The target was a putative CND01770-like protein from Xylariales, possibly just one domain of it: MLSTPHKPTEIISGRITDYAVPTCRDGAGNIRCTALFPVKNATCYTIRWRTEGVLTHTTAEVRSAVQGRLLYYRDTNGDWTPDAHRLVYLDFMPKVPGTGNSTVAYRVTTCE

The starting design was an 86-residue minibinder: HYEEEEEEEEEAAAQKQHVSPENLEVILEEAKEALRKLKKKKASGGGSGSELNSTAKRILRIMIIIKRINPDSFSDRIEELRRFLQ

This is the structural model for those sequences.
């Protein structure tokens, strides 16, 4: 097996440090402090995140940013290969809303 | 309607994002295309009013997020969309 230096390309990264703020809500009142990024058809993306503070578990969702359709749903880090070129947002749905210091640090890259 | 827009600006201040210039350009173009399609659909009388409003709200959110990343982006188009939503 050839060992190659793989360099996944970072698409977006960030931190959400005050998850309880009311303005992180969509029109239905769900907590949606989001990452917006483009994806390409048939390209593999790795979605990783970590939580700290009172958020001990979150669910990640990827939705079409324009149509609102759910495209990907995981409760742990994972890979995703989209079915179209689209603009998407990545939402984190906390298990315990409205609590104190809460951090989600996330990174989306191409797959290995 | 106007008070909701201020709350969306506060949401933008609650998070930090890093996106490459290449991906920012793709995001900008996709947002512009979505707005063009919305305007064409409204002008032709297509789509229901509730569907058009939902799409406009999503595009507005996209542009607010883009402005958080690149403050010079979309100021006029954000105001246009707010008027569209009335």
């Amino acid at each position: 097996m050839l060992s190659t230096p793989h360099k996944p390309t970072e698409i977006i990264s960030g931190r959400i440090t005050d998850y309880a703020v009311p303005t992180c809500r969509d029109g239905a009142g769900n907590i949606r402090c989001t990452a917006l990024f483009p994806v390409k058809n048939a390209t593999c993306y790795t979605i990783r995140w970590r939580t700290e503070g009172v958020l001990t578990h979150t669910t990640a969702e990827v939705r079409s940013a324009v149509q609102g359709r759910l495209l990907y749903y995981r409760d742990t880090n994972g890979d995703w290969t989209p079915d179209a070129h689209r603009l998407v947002y990545l939402d984190f749905m906390p298990k315990v809303p409205g609590t104190g210091n809460s951090t989600v640090a996330y990174r989306v890259t191409t797959c290995e | 309607h106007y008070e909701e827009e201020e709350e969306e600006e506060e949401e933008a201040a609650a998070q930090k994002q890093h996106v490459s210039p290449e991906n920012l350009e793709v995001i900008l173009e996709e947002a512009k295309e979505a707005l063009r399609k919305l305007k064409k659909k409204k002008a032709s009388g297509g789509g229901s009013g509730s569907e058009l409003n939902s799409t406009a709200k999503r595009i507005l959110r996209i542009m607010i997020i883009i402005k958080r990343i690149n403050p010079d982006s979309f100021s006029d188009r954000i105001e246009e969309l707010r008027r569209f939503l009335q």

The site combined an exposed strand edge, around target S13 to T17, with a largely hydrophobic patch formed by L36, F37, P38 and L87 and flanked by the A65 to G68 loop. The binder's short strand paired with that edge, while its second and third helices covered the patch. All structures and binding effects described here were computed, and none was measured.

## Round 1: position 23

Swapping in N23->R gave a far weaker predicted binder. The asparagine, on helix 2, had hydrogen-bonded to the backbone of target I11 and rested against P38. With arginine, the complex could not be placed reliably, so there were no new contacts to interpret. A long, charged side chain may simply not have fitted there. The starting design remained the lead.

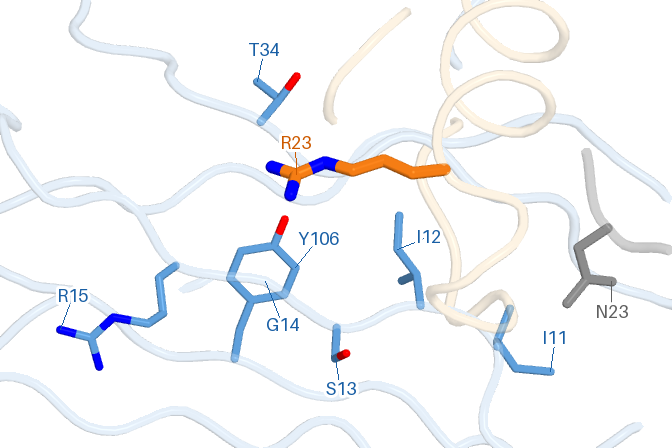
Binder N23->R near target I11, I12 and S13, with the variant laid onto the earlier pose, the old side chain gray, the new one orange and target residues blue. The close-ups each come from a single predicted structure, whose polar contacts are dashed; a bond that most other predictions lack is treated as absent in the text.

## Round 2: position 27

With I27->M, predicted binding improved. The isoleucine on helix 2 had lain against target L36, F37, P38 and L87. Methionine kept these contacts except for F37, and binder R61 picked up target Y89. An unbranched, flexible hydrophobic chain probably adapted better to the patch. This became the current lead.

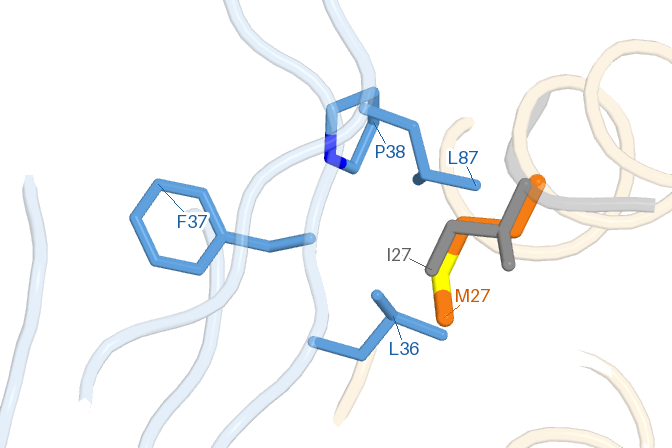
Binder I27->M against target L36, F37, P38 and L87.

## Round 3: positions 10 and 11

The variant carrying E10->K and E11->A was predicted to gain affinity. Neither glutamate, both on helix 1, had held a steady contact with the target. Afterwards K10 still had none, A11 only grazed target R32, and binder R58 had let go of target G68. The contacts did not explain the gain, and neither change could be credited alone. Both were carried forward.

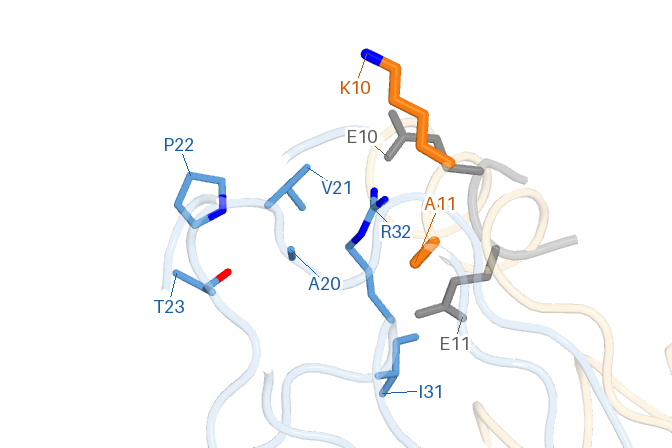
Binder E10->K and E11->A, with target P22, T23, I31 and R32.

## Round 4: positions 17 and 27

Putting in Q17->Y and M27->V left a much weaker binder in the prediction. In the current lead, Q17 on the strand touched target A35 and hydrogen-bonded to the backbone of L36, while M27 covered L36, P38 and L87. The variant had no trustworthy binding mode. Tyrosine may have crowded the strand, or valine may have been too short for the patch, but the two could not be separated. Both were dropped.

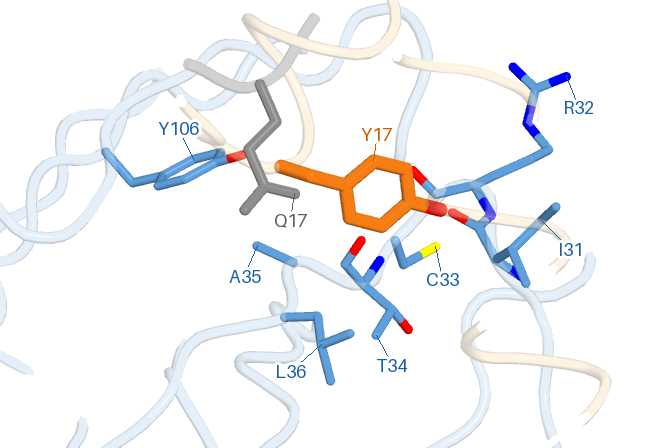
Binder Q17->Y near target T34, A35, L36 and Y106, with the variant laid onto the earlier pose.

## Round 5: position 58

With R58->A, computed binding diminished. This helix 3 arginine had hydrogen-bonded to the backbone of target V66 and lain along V66 and Q67. The alanine touched L36 instead, and the surrounding contacts shifted, with binder E30 losing target L87 and binder I62 losing target A65. Arginine's reach probably helped hold the helix against that loop. R58 stayed.

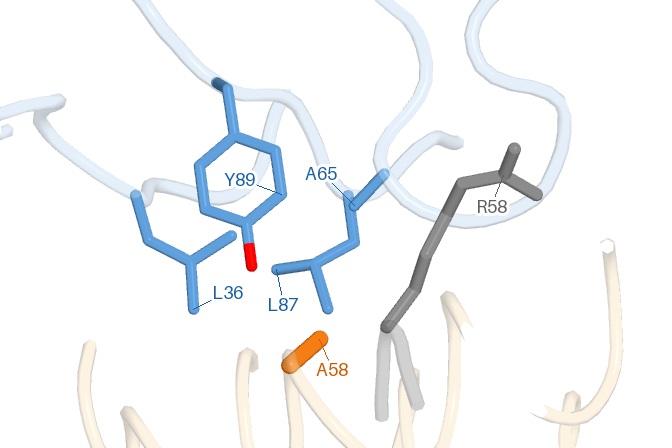
Binder R58->A near target L36, A65, L87 and Y89, with the old binder laid onto the new pose.

## Round 6: position 61

The R61->M variant was expected to keep roughly the affinity of the current lead. Arginine, on helix 3, had leaned on target I31 and Y89. Methionine met R32 instead, while binder I65 lost target Y89 and binder R58 regained target G68. A positive charge seemed dispensable here, but with no gain the change was not kept.

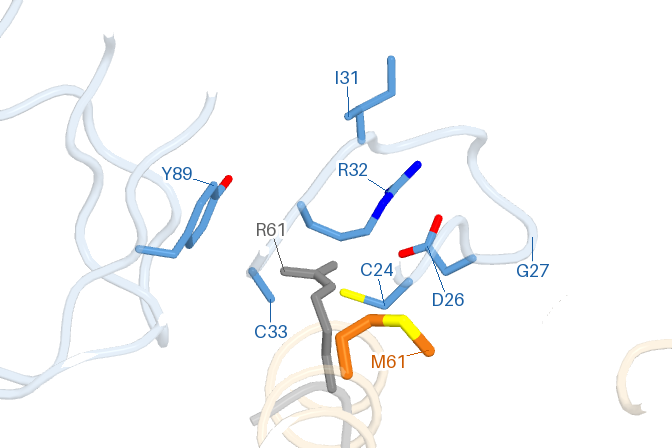
Binder R61->M beside target I31, R32, C33 and Y89.

## Round 7: position 15

Swapping in Q15->K made for a weaker predicted binder. The glutamine, on the strand, had sat against target I16 and hydrogen-bonded to Y106 and to the backbone of R32 and T34. Lysine made no lasting contact, and the neighbouring backbone pairing of binder A14 with target T17 disappeared too. An amide can both donate and accept hydrogen bonds, whereas lysine only donates, which may explain the loss. Q15 was retained.

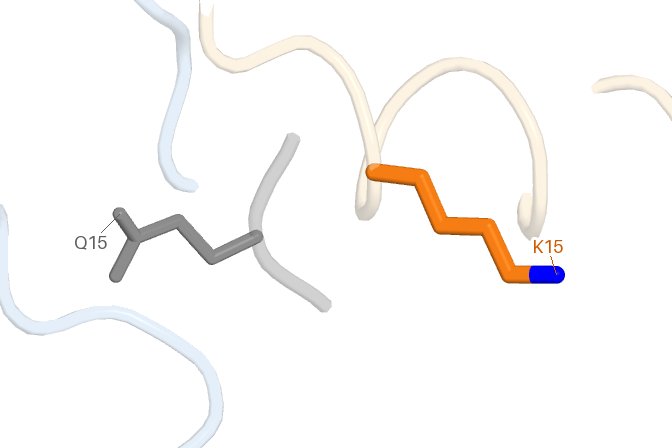
Binder Q15->K, with the old binder laid onto the new pose and no target residue near enough to draw.

## Round 8: position 30

With E30->L, modelled binding was enhanced. The glutamate on helix 2 had touched only target L87, whereas leucine spread across H85, R86 and L87. Binder R58 also recovered target G68. Replacing a carboxylate beside a hydrophobic residue probably extended the buried surface and avoided the cost of stripping water from a charge. This variant became the current lead.

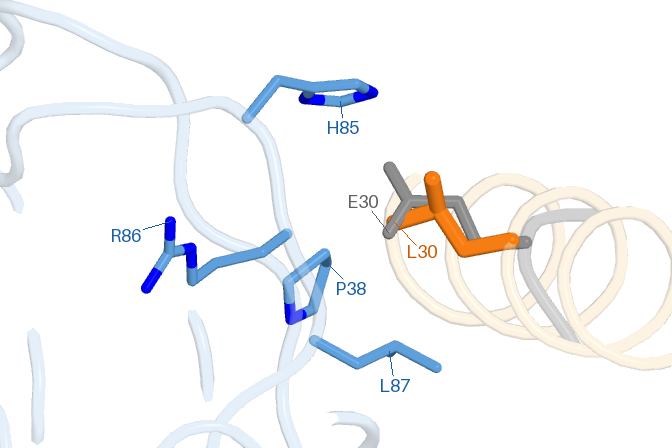
Binder E30->L beside target P38, H85, R86 and L87.

## Round 9: positions 61 and 70

The variant with R61->K and N70->D was predicted to hold about the same affinity. Lysine kept arginine's contact with target Y89 but not its hydrogen bond to the I31 backbone. Loop position 70 stayed clear of the target with either residue. Binder R68 also lost its hydrogen bond to the backbone of target R32, at no evident net cost. Neither change was adopted.

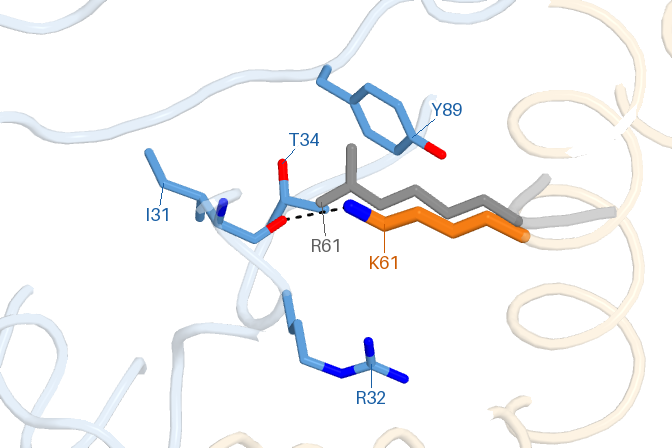
Binder R61->K near target I31, R32, T34 and Y89.

## Round 10: position 75

Swapping in S75->Q left predicted binding much as it was. Neither serine nor glutamine at this helix 4 position engaged the target, so exchanging one polar residue for another presumably mattered little. The lead was unchanged.

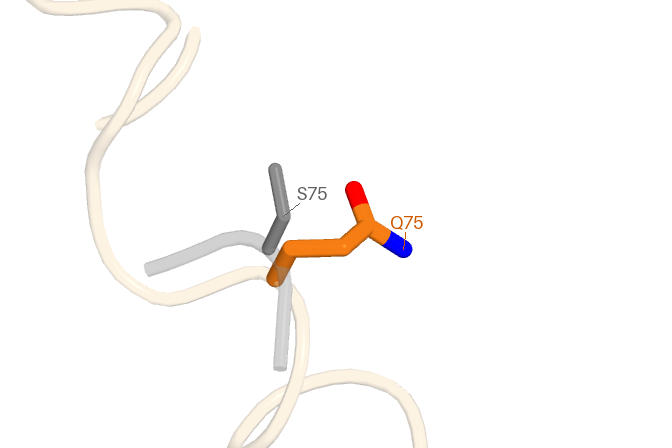
Binder S75->Q, with no target residue close enough to show.

## Round 11: position 79

With E79->A, computed binding was essentially preserved. This helix 4 residue also had no steady target contact before or after, and its charge appeared unimportant to the interface. The change was not kept.

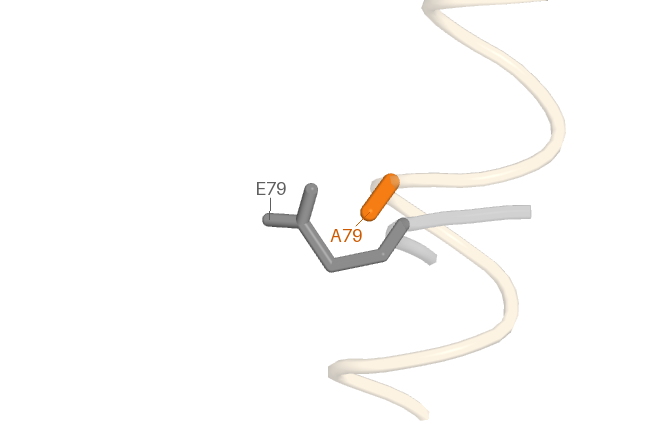
Binder E79->A, with no target residue within drawing range.

## Round 12: positions 31 and 68

The variant combining A31->L and R68->F was predicted to lose a great deal of affinity. On helix 2, leucine only brushed target L87, as alanine had. On helix 3, phenylalanine gave up arginine's hydrogen bond to the backbone of target R32 and found no partner. Binder E7 also lost its salt bridge to that R32. The added hydrophobic bulk may have disturbed the fit, though the blame could not be divided. Both changes were discarded.

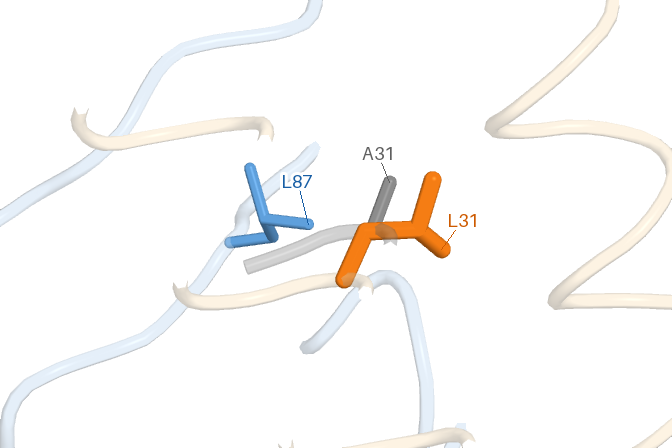
Binder A31->L next to target L87.

## Round 13: positions 16 and 58

Introducing K16->A and R58->Q gave a far weaker binder by computation. K16, on the strand, had paired backbone to backbone with target R15. Alanine lost that pairing, perhaps because it favors strands less. Glutamine at 58 touched target A65 and V66 but no longer Q67 or G68, and binder R61 and I65 both left target Y89. This agreed with the earlier cost of shortening R58, although K16->A could have contributed. Neither was kept.

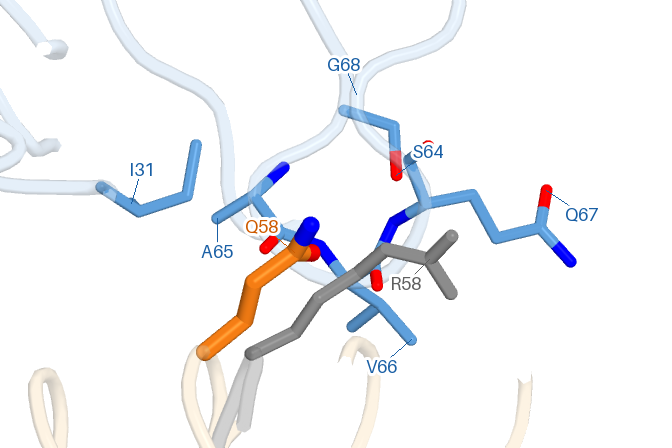
Binder R58->Q by target A65, V66, Q67 and G68.

## Round 14: positions 16 and 61

With K16->R and R61->H, predicted binding fell. R16 preserved the backbone pairing with target R15. H61 touched and hydrogen-bonded to target Y89 in place of bonding to I31, while binder E7 and R68 both lost hold of target R32. Since methionine and lysine had been tolerated at 61, a short, rigid ring may have suited it less, but the change at 16 could not be excluded. The current lead stood.

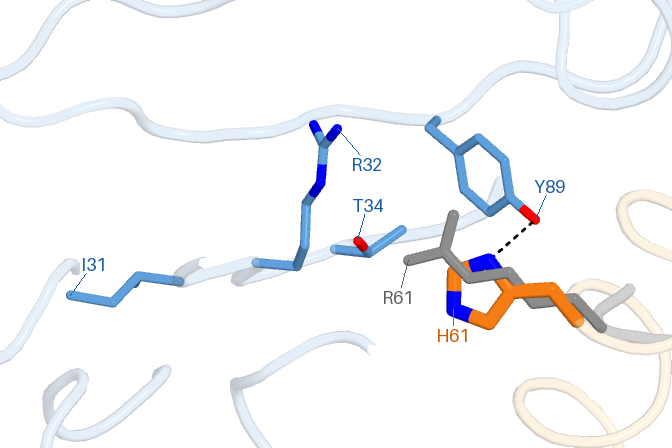
Binder R61->H among target I31, R32, T34 and Y89.

## Round 15: position 53

The N53->D variant was expected to bind about as well as the current lead. This helix 3 position had no steady target contact in either form. Binder Q17 gained hydrogen bonds to target Y106 and the T34 backbone, without apparent benefit. The change was set aside.

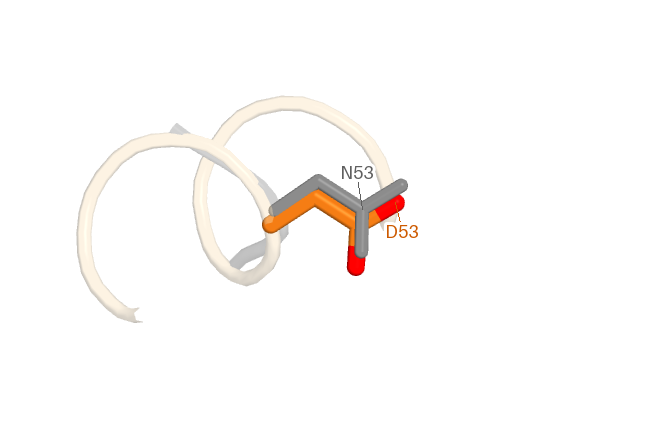
Binder N53->D, with no target residue near enough to appear.

## Round 16: position 68

Swapping in R68->W produced a weaker predicted binder. Like phenylalanine, tryptophan lost the hydrogen bond to the backbone of target R32 and made no stable contact. The strand also loosened, with binder A14 and K16 unpairing from target T17 and R15. Because the R68 bond had lapsed harmlessly in round 9, disruption by the bulky ring seemed the likelier cause. R68 was retained.

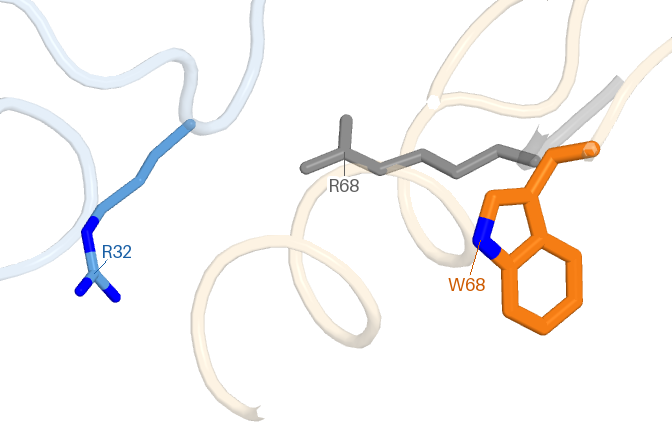
Binder R68->W near target R32.

## Round 17: position 26

With V26->E, modelled binding held about level. Valine, on helix 2, had rested on target P38. Glutamate kept that contact and reached H85 with a hydrogen bond, while binder R68 lost its bond to target R32. A polar contact at the rim may only have repaid the water it displaced. The change was not adopted.

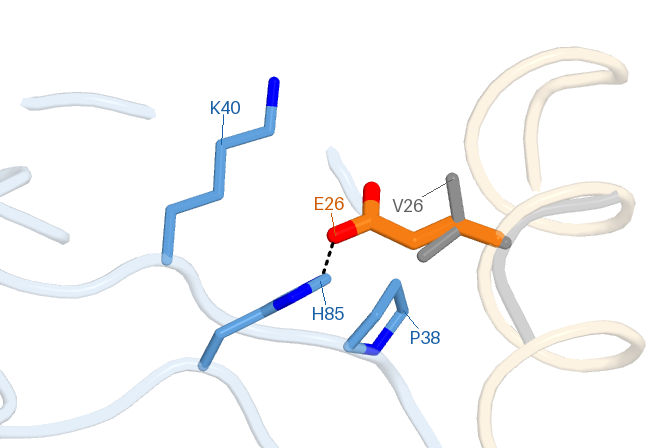
Binder V26->E beside target P38, K40 and H85.

## What the target wanted

The best design was the round 8 lead, which carried E10->K, E11->A, I27->M and E30->L and was predicted to bind far better than the start, with a confidently modelled interface: HYEEEEEEEKAAAAQKQHVSPENLEVMLELAKEALRKLKKKKASGGGSGSELNSTAKRILRIMIIIKRINPDSFSDRIEELRRFLQ

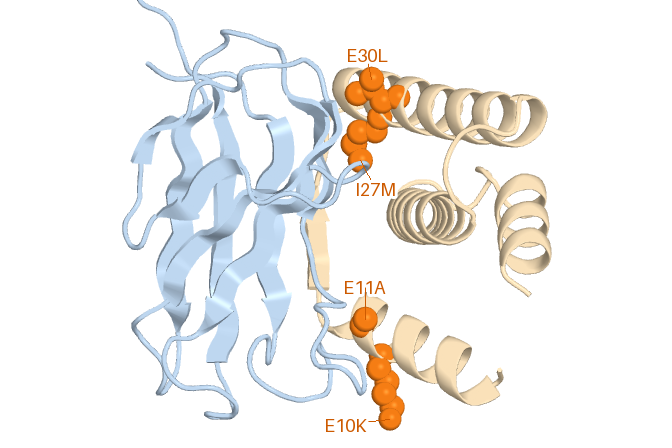
The final complex, with the target pale blue, the binder pale orange and the side chains that differ from the start as orange spheres.

The predictions favored hydrophobic cover over target L36, F37, P38 and L87, with a flexible methionine at binder 27 and leucine rather than glutamate at 30. Binder A34, I62, I65 and I66 completed that surface, though they were never varied. Around it, the predictions favored a strand paired with target S13 to T17, an amide at binder 15, asparagine over arginine at 23, and a long arginine at 58 along the V66 to G68 loop. On helix 1, K10 and A11 were favored as a pair, and E7 formed a salt bridge to target R32.

Binder position 61 accepted long, flexible side chains, 26 took valine or glutamate, and the changes at 53, 70, 75 and 79 made little difference. The predictions argued against lysine at 15, arginine at 23, a shorter residue at 58 and aromatic rings at 68. Y17 with V27, L31, A16, and R16 with H61 also fared poorly, but only in paired changes, so their individual effects remained open.